# Designing a minibinder against ribosomal protein L22

A proline, its rigid ring set in a loop just beyond a strand, marks the binding site on 50S ribosomal protein L22 from Pseudonocardia. Facing it is a helical minibinder of 64 residues.

Target sequence: MMEVEHTTGRVTARSTQARVAADVARRALDRVEGMAATDAVQSLTFSAGHLCEPVARLIDAALAHATRVLHVPAALCVVESGEVGEGETVVRVRRQAHGLATWITTRTTSITVVLSVPILHSVSA

Starting binder: SKAERYKKRALELLGYAREYYRAYEETGDLEGKQMSENIVEVMEVLAAKAGLTFEEFMKEVEAQ

In silico complex, binder last:
């Protein structure tokens, strides 16, 4: 589940159950820190295949929030930082054959991405 | 390197900030002035990530 929020100058997107290895997510974030958010999404989407898709989706969600909610031009948003940690474990049922079911426990990764954004402030004179 | 990414991005942001500020100078567009100042705040974040004071960072950015 992705959650997006903002404070002054920052937009944060979080996922508590990302299906990506933590070291892959960390390397992806390390590669794109300091990039324009638009370039970061493109880089992770096209050069890493599907392995970095969860990270790219978080950046894209934060960017969409900045443009749609905060009305900031996309070109002005920067990937400021990212955090990676243990995600919530997911327990799923898988049906393999008629009448059979198995329970699968999947470890996930927690990812938080922060964009630095030039939020337009109210003019006070 | 990460430091080069920060400086390259800051140079691009500086270009945008100058455009917004020029619009303010030419037309009195107060939102343009505010946007230029907001972009400077983003560049301050990049300076901090580069481990430099803003003054040191912008010296290197403008030398590119």
């Amino acid at each position: 589940m992705m959650e997006v929020e903002h404070t002054t100058g920052r937009v944060t997107a979080r996922s508590t159950q990302a299906r990506v290895a933590a070291d892959v997510a960390r390397r992806a974030l390390d590669r794109v820190e300091g990039m324009a958010a638009t370039d970061a999404v493109q880089s992770l989407t096209f050069s890493a295949g599907h392995l970095c898709e969860p990270v790219a989706r978080l950046i894209d969600a934060a960017l969409a929030h900045a443009t749609r909610v905060l009305h900031v031009p996309a070109a002005l948003c920067v990937v400021e930082s990212g955090e990676v940690g243990e995600g919530e474990t997911v327990v799923r049922v898988r049906r393999q054959a008629h009448g059979l079911a198995t329970w699968i426990t999947t470890r996930t990764t927690s990812i938080t991405v922060v964009l630095s954004v030039p939020i337009l402030h109210s003019v006070s004179a | 390197s990460k430091a080069e990414r920060y400086k390259k991005r800051a140079l691009e942001l500086l270009g945008y900030a100058r455009e917004y500020y020029r619009a303010y100078e030419e037309t009195g567009d107060l939102e343009g002035k505010q946007m230029s100042e907001n972009i400077v705040e983003v560049m301050e974040v990049l300076a901090a990530k580069a481990g430099l004071t803003f003054e040191e960072f912008m010296k290197e950015v403008e030398a590119q």

Nothing here is measured: structures and outcomes alike are computed predictions.

That proline is the target's Pro118. At the start, the binder's second helix lies along it and reaches target Val78 and Glu80, while the first helix runs from target Asp30 and Glu33 to Leu76. Each mutant is built on the reference, the best binder so far, and compared with it.

## 1. Tyr16 to Phe and Glu19 to Gln

What follows when the first helix gives up a hydroxyl and a negative charge?

Result: Predicted binding is essentially unchanged, and the reference stays. Phe16 rests against target Ala75 and Leu76 as the tyrosine does, suggesting that the ring is enough for this nonpolar patch. Neither residue at binder position 19 holds a steady contact.

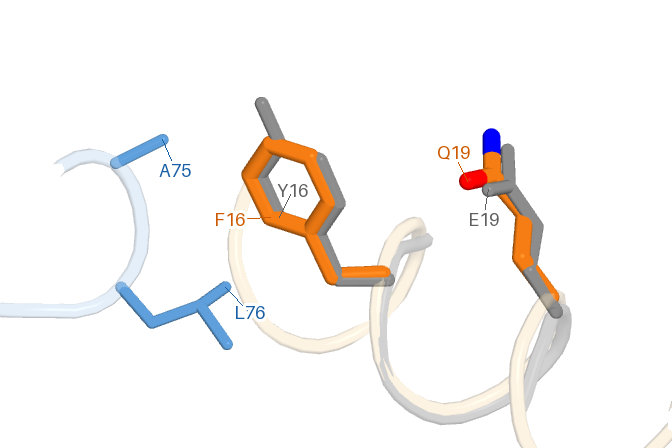
Tyr16 to Phe beside target Ala75 and Leu76, with the old side chain gray, the new one orange and target residues blue. Dashes in these pictures mark polar contacts in a single prediction; only those that persist from model to model count as bonds in the text.

## 2. Val40 to Ala

Does shrinking a side chain in the second helix matter?

Result: The mutant scores above the reference and replaces it. Neither valine nor alanine touches the target consistently, so the contacts do not explain the gain.

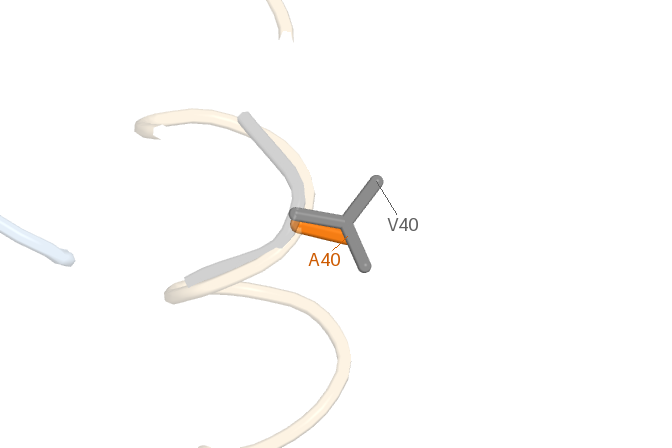
Val40 to Ala, with no target residue close enough to draw.

## 3. Val42 to Lys

How does a long, positive side chain fare here?

Result: It scores far below the reference and is discarded. Val42 nestles against target Ser116, Val117 and Pro118, whereas the lysine mutant cannot be placed reliably. Burying a charge on this largely nonpolar surface is probably too costly.

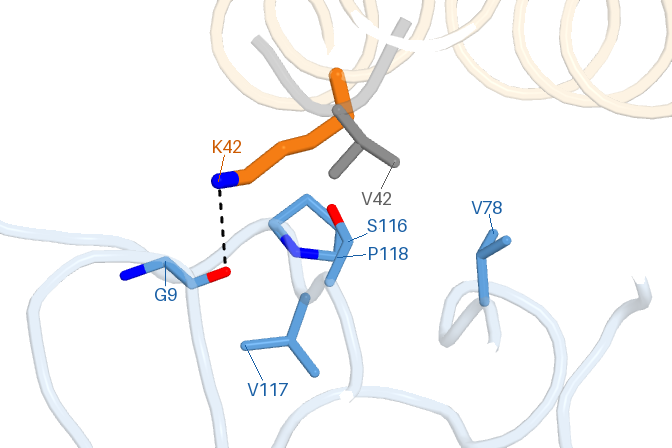
Val42 to Lys among target Val78, Ser116, Val117 and Pro118.

## 4. Val42 to Ile

What about one more carbon at the same position?

Result: Predicted binding is about the same, so valine stays. Isoleucine keeps the valine's partners and also reaches target Val78. Elsewhere, binder Arg5 adds contacts with target Arg31 and Met35, and binder Lys49 with target Glu33. The site appears to accept either branched hydrophobic residue, without rewarding the extra reach.

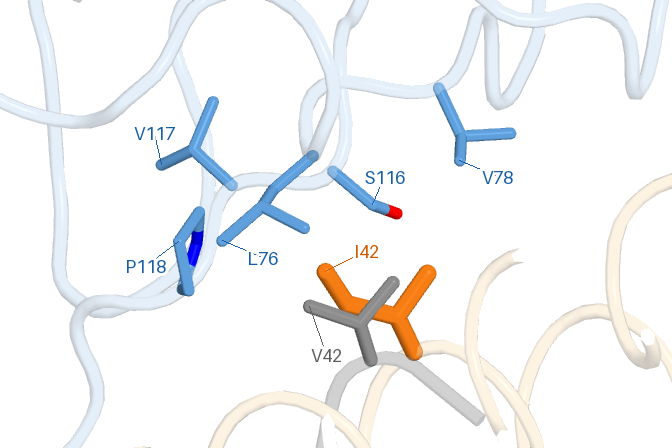
Val42 to Ile with target Val78, Ser116, Val117 and Pro118.

## 5. Arg9 to Lys and Lys49 to Arg

What happens when two basic residues trade identities?

Result: Predicted binding is reduced, and neither mutation is kept. Like the arginine, Lys9 lies against target Ala36 and Val78 and hydrogen-bonds to the backbone of Ala75. Arg49 retains contact with target Glu80, adding a salt bridge to it and a hydrogen bond to Ser81. These richer contacts do not account for the drop, and either mutation could be responsible.

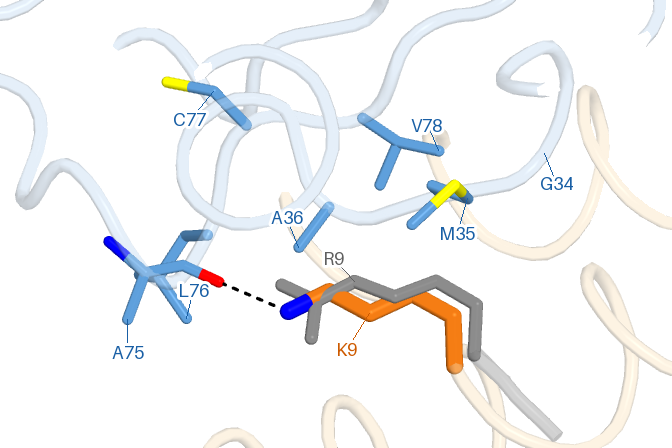
Arg9 to Lys near target Ala36, Ala75 and Val78.

## 6. Leu46 to Glu

What does an acid do in place of this leucine?

Result: The mutant falls far below the reference, with no dependable binding pose, and is dropped. Leu46 only grazes target Val78. A carboxylate here would probably be partly shielded from water and close to target Glu80, a like charge.

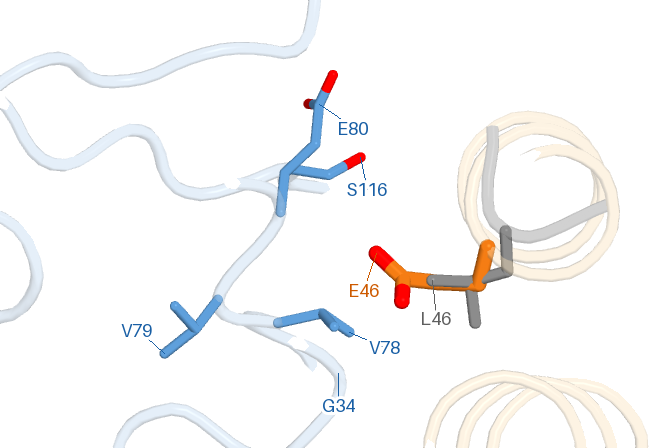
Leu46 to Glu, laid onto the earlier design's pose, near target Gly34, Val78 and Glu80.

## 7. Arg5 to Thr and Ile39 to Ser

How do small hydroxyl side chains serve at these two positions?

Result: Predicted binding is greatly reduced, and the reference stands. Arg5 hydrogen-bonds to the backbone of target Asp30 and Glu33, while Ile39 spans target Leu76 and Pro118. The mutant finds no convincing pose. Threonine is probably too short for those bonds and serine too small and polar for that packing, but their effects cannot be separated.

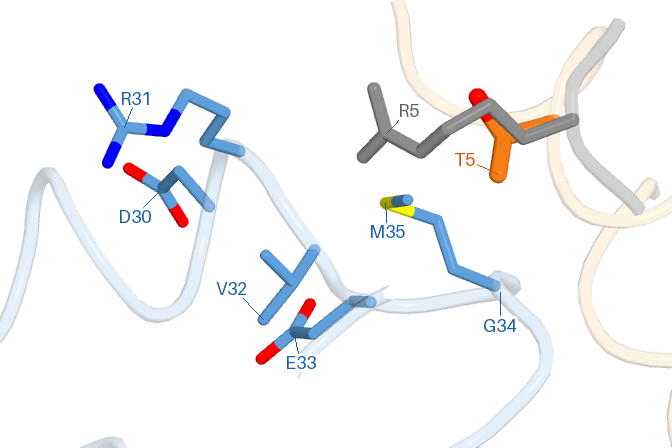
Arg5 to Thr, overlaid on the earlier design's pose, beside target Asp30, Glu33 and Gly34.

## 8. Arg5 to Leu and Asn38 to Asp

What comes of pairing a new hydrophobic residue with a new acid?

Result: The mutant scores about level with the reference and is not adopted. Leu5 exchanges the arginine's backbone hydrogen bonds for packing against target Met35. Asp38 stays on target Pro118 and Leu120, leaves Ile119 and hydrogen-bonds to His121. Binder Lys2 loses its salt bridge to target Glu33 but bonds to the backbone of Asp30 and Glu33. Gains and losses may be cancelling.

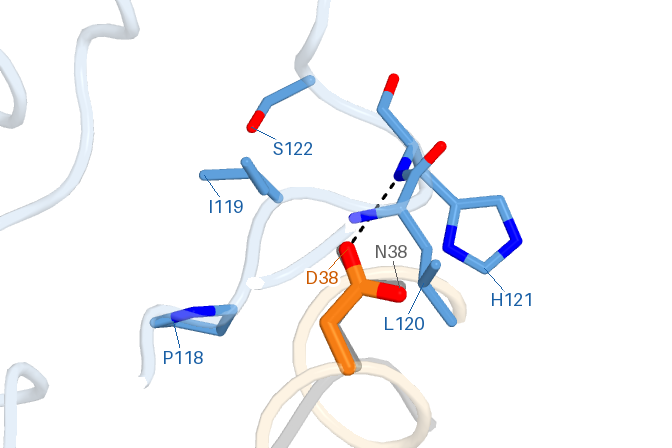
Asn38 to Asp along target Pro118, Ile119, Leu120 and His121.

## 9. Asn38 to Ala

And if position 38 is cut back to a methyl group?

Result: Predicted binding is improved, and Ala38 joins Ala40 in the reference. Asparagine touches target Pro118, Ile119 and Leu120; alanine touches only Pro118, and binder Leu46 now settles against target Val78. Alanine favors a helix and brings no polar group to bury beside the proline, which may outweigh the lost contacts.

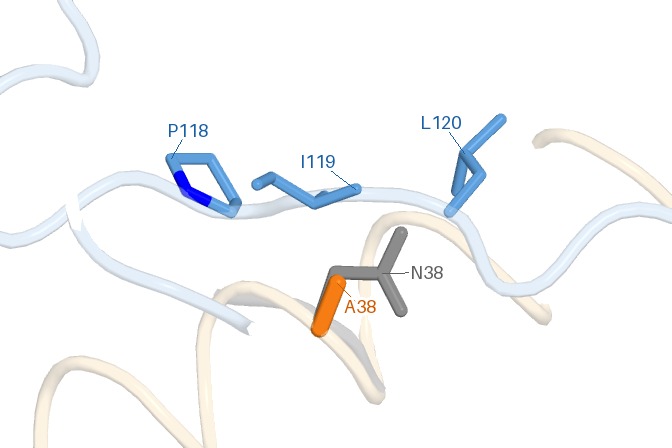
Asn38 to Ala next to target Pro118, Ile119 and Leu120.

## 10. Leu11 to Arg

Does a further positive charge on the first helix make a difference?

Result: Predicted binding hardly moves, and leucine remains. Neither side chain has a lasting contact with the target, which probably explains why such different chemistry is tolerated.

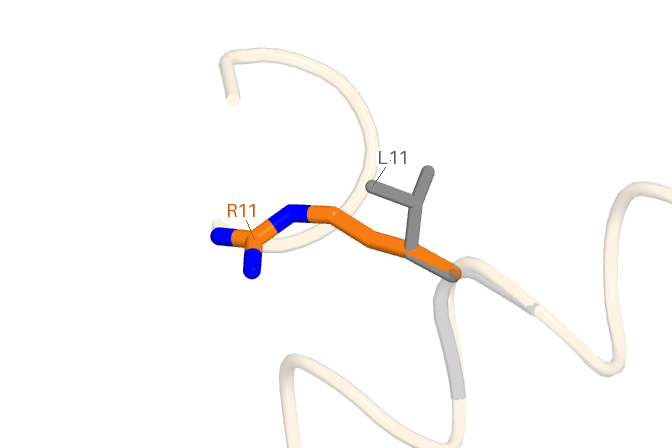
Leu11 to Arg, with no target residue near enough to show.

## 11. Leu46 to Phe

How does an aromatic ring compare with leucine here?

Result: It scores below the reference, so Leu46 stays. Leucine contacts only target Val78, while phenylalanine also spreads over Gly34, Val79, Glu80 and Ser116. Meanwhile, binder Leu13 shifts from target Leu76 to Val78. The ring may be too bulky, nudging the helices out of their preferred fit.

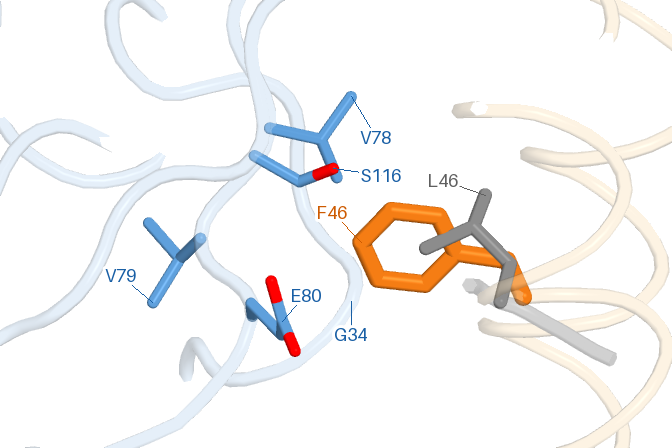
Leu46 to Phe among target Gly34, Val78, Val79, Glu80 and Ser116.

## 12. Tyr20 to Phe

What does this tyrosine's hydroxyl contribute?

Result: The mutant scores much like the reference, which is retained. Both rings lean on target Leu76, so the contact seems to depend on nonpolar surface, with little help from the hydroxyl.

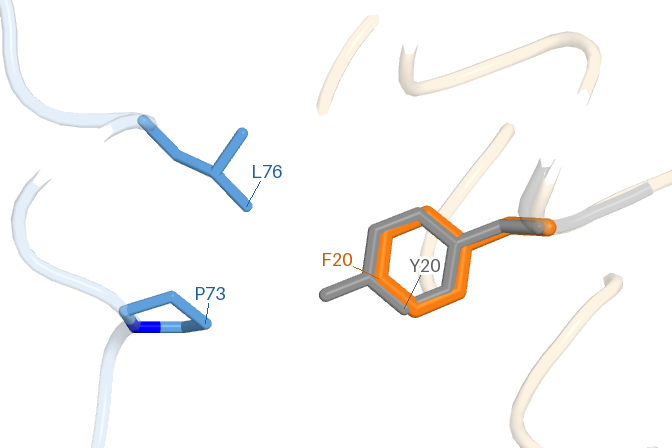
Tyr20 to Phe beside target Pro73 and Leu76.

## 13. Tyr16 to Trp and Ala38 to Val

What is the effect of enlarging a side chain on each helix?

Result: Predicted binding is roughly unchanged, and neither mutation goes forward. Trp16 covers target Ala75 and Leu76, as tyrosine does. Val38 extends beyond target Pro118 to Ile119, Leu120 and His121. There appears to be room for both, but together they bring no benefit.

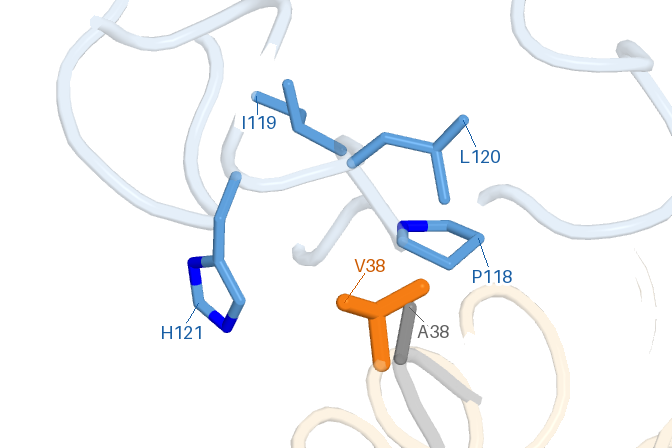
Ala38 to Val against target Pro118, Ile119, Leu120 and His121.

## 14. Arg5 to Lys

Can lysine stand in for this arginine?

Result: The mutant scores far below the reference and is set aside. Lys5 keeps the hydrogen bonds to the backbone of target Asp30 and Glu33 but loses the arginine's packing on Gly34. Binder Lys2 also loses its salt bridge to target Asp30, and binder Leu46 its contact with target Val78.

Charge alone is evidently not enough, and the binder may be seated differently. Yet leucine is tolerated here alongside Asp38 in mutant 8, so arginine is not indispensable in every setting.

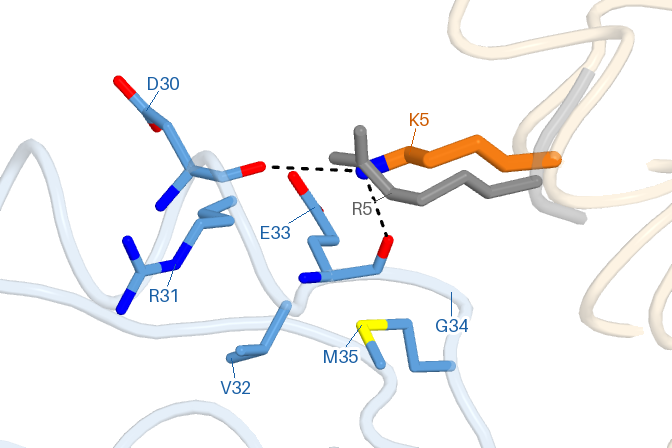
Arg5 to Lys near target Asp30, Glu33 and Gly34.

## 15. Tyr16 to Phe and Phe54 to Met

What happens when Phe16 is combined with a mutation in the third helix?

Result: Predicted binding is improved, and both mutations enter the reference. Phe16 holds on to target Leu76 but leaves Ala75, and binder Tyr6 gains contact with target Glu80. Position 54 has no steady target contact before or after. The neutral pairing in mutant 1 hints that Met54 matters, perhaps through the binder's own packing, but neither mutation is tested alone.

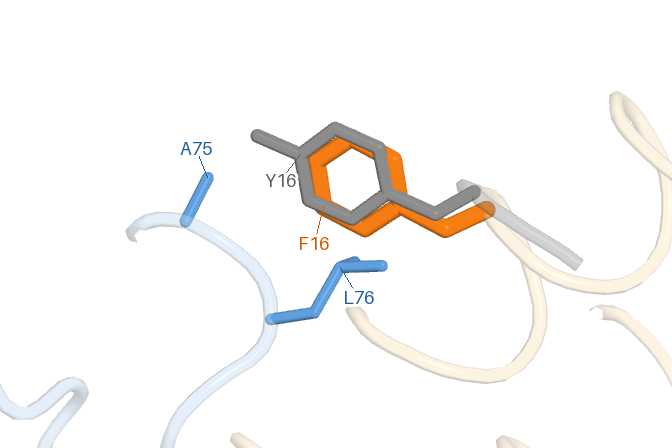
Tyr16 to Phe with target Ala75 and Leu76.

## 16. Glu41 to Asp

Does it matter if this acid is one carbon shorter?

Result: Predicted binding is essentially the same, and glutamate is kept. Glu41 merely brushes target His121, and Asp41 has no persistent partner. That marginal contact seems to be worth little.

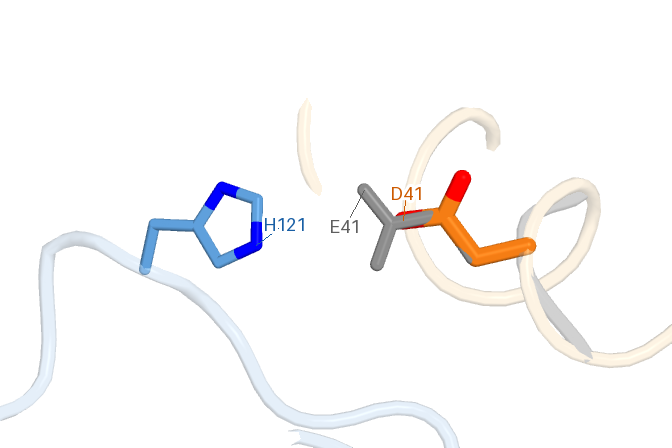
Glu41 to Asp near target His121.

## 17. Lys2 to Tyr and Lys49 to Asn

How does the binder fare with two lysines made neutral?

Result: Predicted binding is sharply reduced, no reliable pose emerges, and the reference is unchanged. Lys2 forms salt bridges with target Asp30 and Glu33, despite the like charge of nearby Arg26, and Lys49 lies against target Glu80. Losing positive charge beside these acids is a plausible cause, though neither mutation can be singled out.

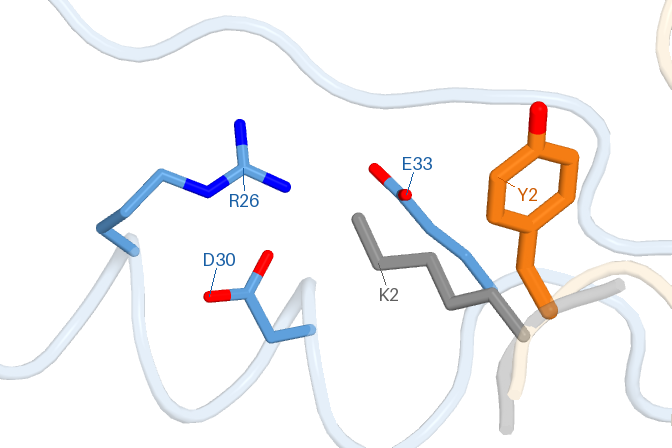
Lys2 to Tyr beside target Arg26, Asp30 and Glu33.

## 18. Gln34 to Arg and Val45 to Arg

What do two arginines on the second helix bring?

Result: The mutant scores about even with the reference and is not carried forward. Arg34 skims target Leu120, as glutamine does, and also Val123. Arg45 keeps the valine's contact with target Glu80 and hydrogen-bonds to Ser116 and the backbone of Gly9, but approaches the positive Arg10. Binder Glu31 and Lys49 lose their contacts with target Leu120 and Glu80, respectively. These costs may offset the new bonds.

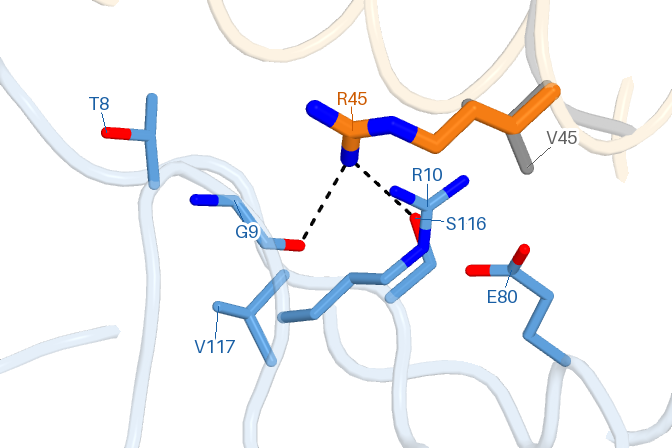
Val45 to Arg among target Gly9, Arg10, Glu80 and Ser116.

## What does this target want from a binder?

The best design is mutant 15, which carries Tyr16 to Phe, Asn38 to Ala, Val40 to Ala and Phe54 to Met. It scores far above the starting binder, and its interface is predicted with confidence.

Final binder: SKAERYKKRALELLGFAREYYRAYEETGDLEGKQMSEAIAEVMEVLAAKAGLTMEEFMKEVEAQ

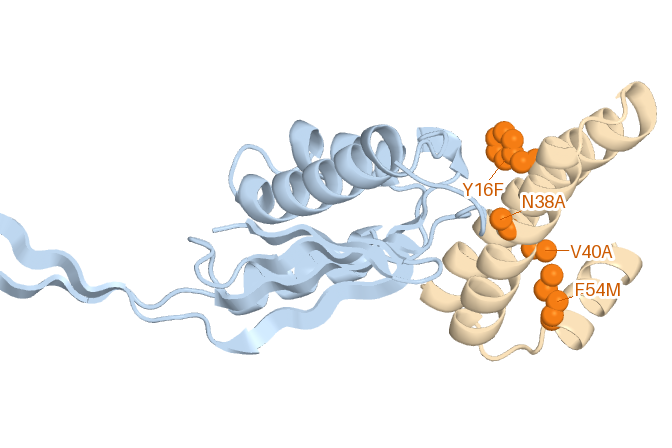
The final complex, with the target pale blue, the binder pale orange and the side chains that differ from the start as orange spheres.

The predictions favor a nonpolar center of modest bulk. Around target Pro118 and Val78, that means alanine at binder position 38, valine or isoleucine at 42 and leucine at 46. Binder Ile39 links target Pro118 to Leu76, which is also covered by binder Leu13 and aromatic rings at 16 and 20 that seem to need no hydroxyl.

Around this center, they favor keeping the binder's basic residues: Lys2 at target Asp30 and Glu33, Arg5 at the backbone of those acids, Arg9 at the backbone of target Ala75, and Lys49 beside target Glu80. Of these, only position 5 is tested alone. Binder Ala40 and Met54 belong to the favored design without steadily touching the target.

The predictions argue against lysine at binder position 42 or 5, glutamate or phenylalanine at 46, and neutralizing Lys2 and Lys49 together. The same goes for pairing Thr5 with Ser39, or Lys9 with Arg49. Extra contacts alone are a poor guide: the modelled interface appears to reward fit over reach.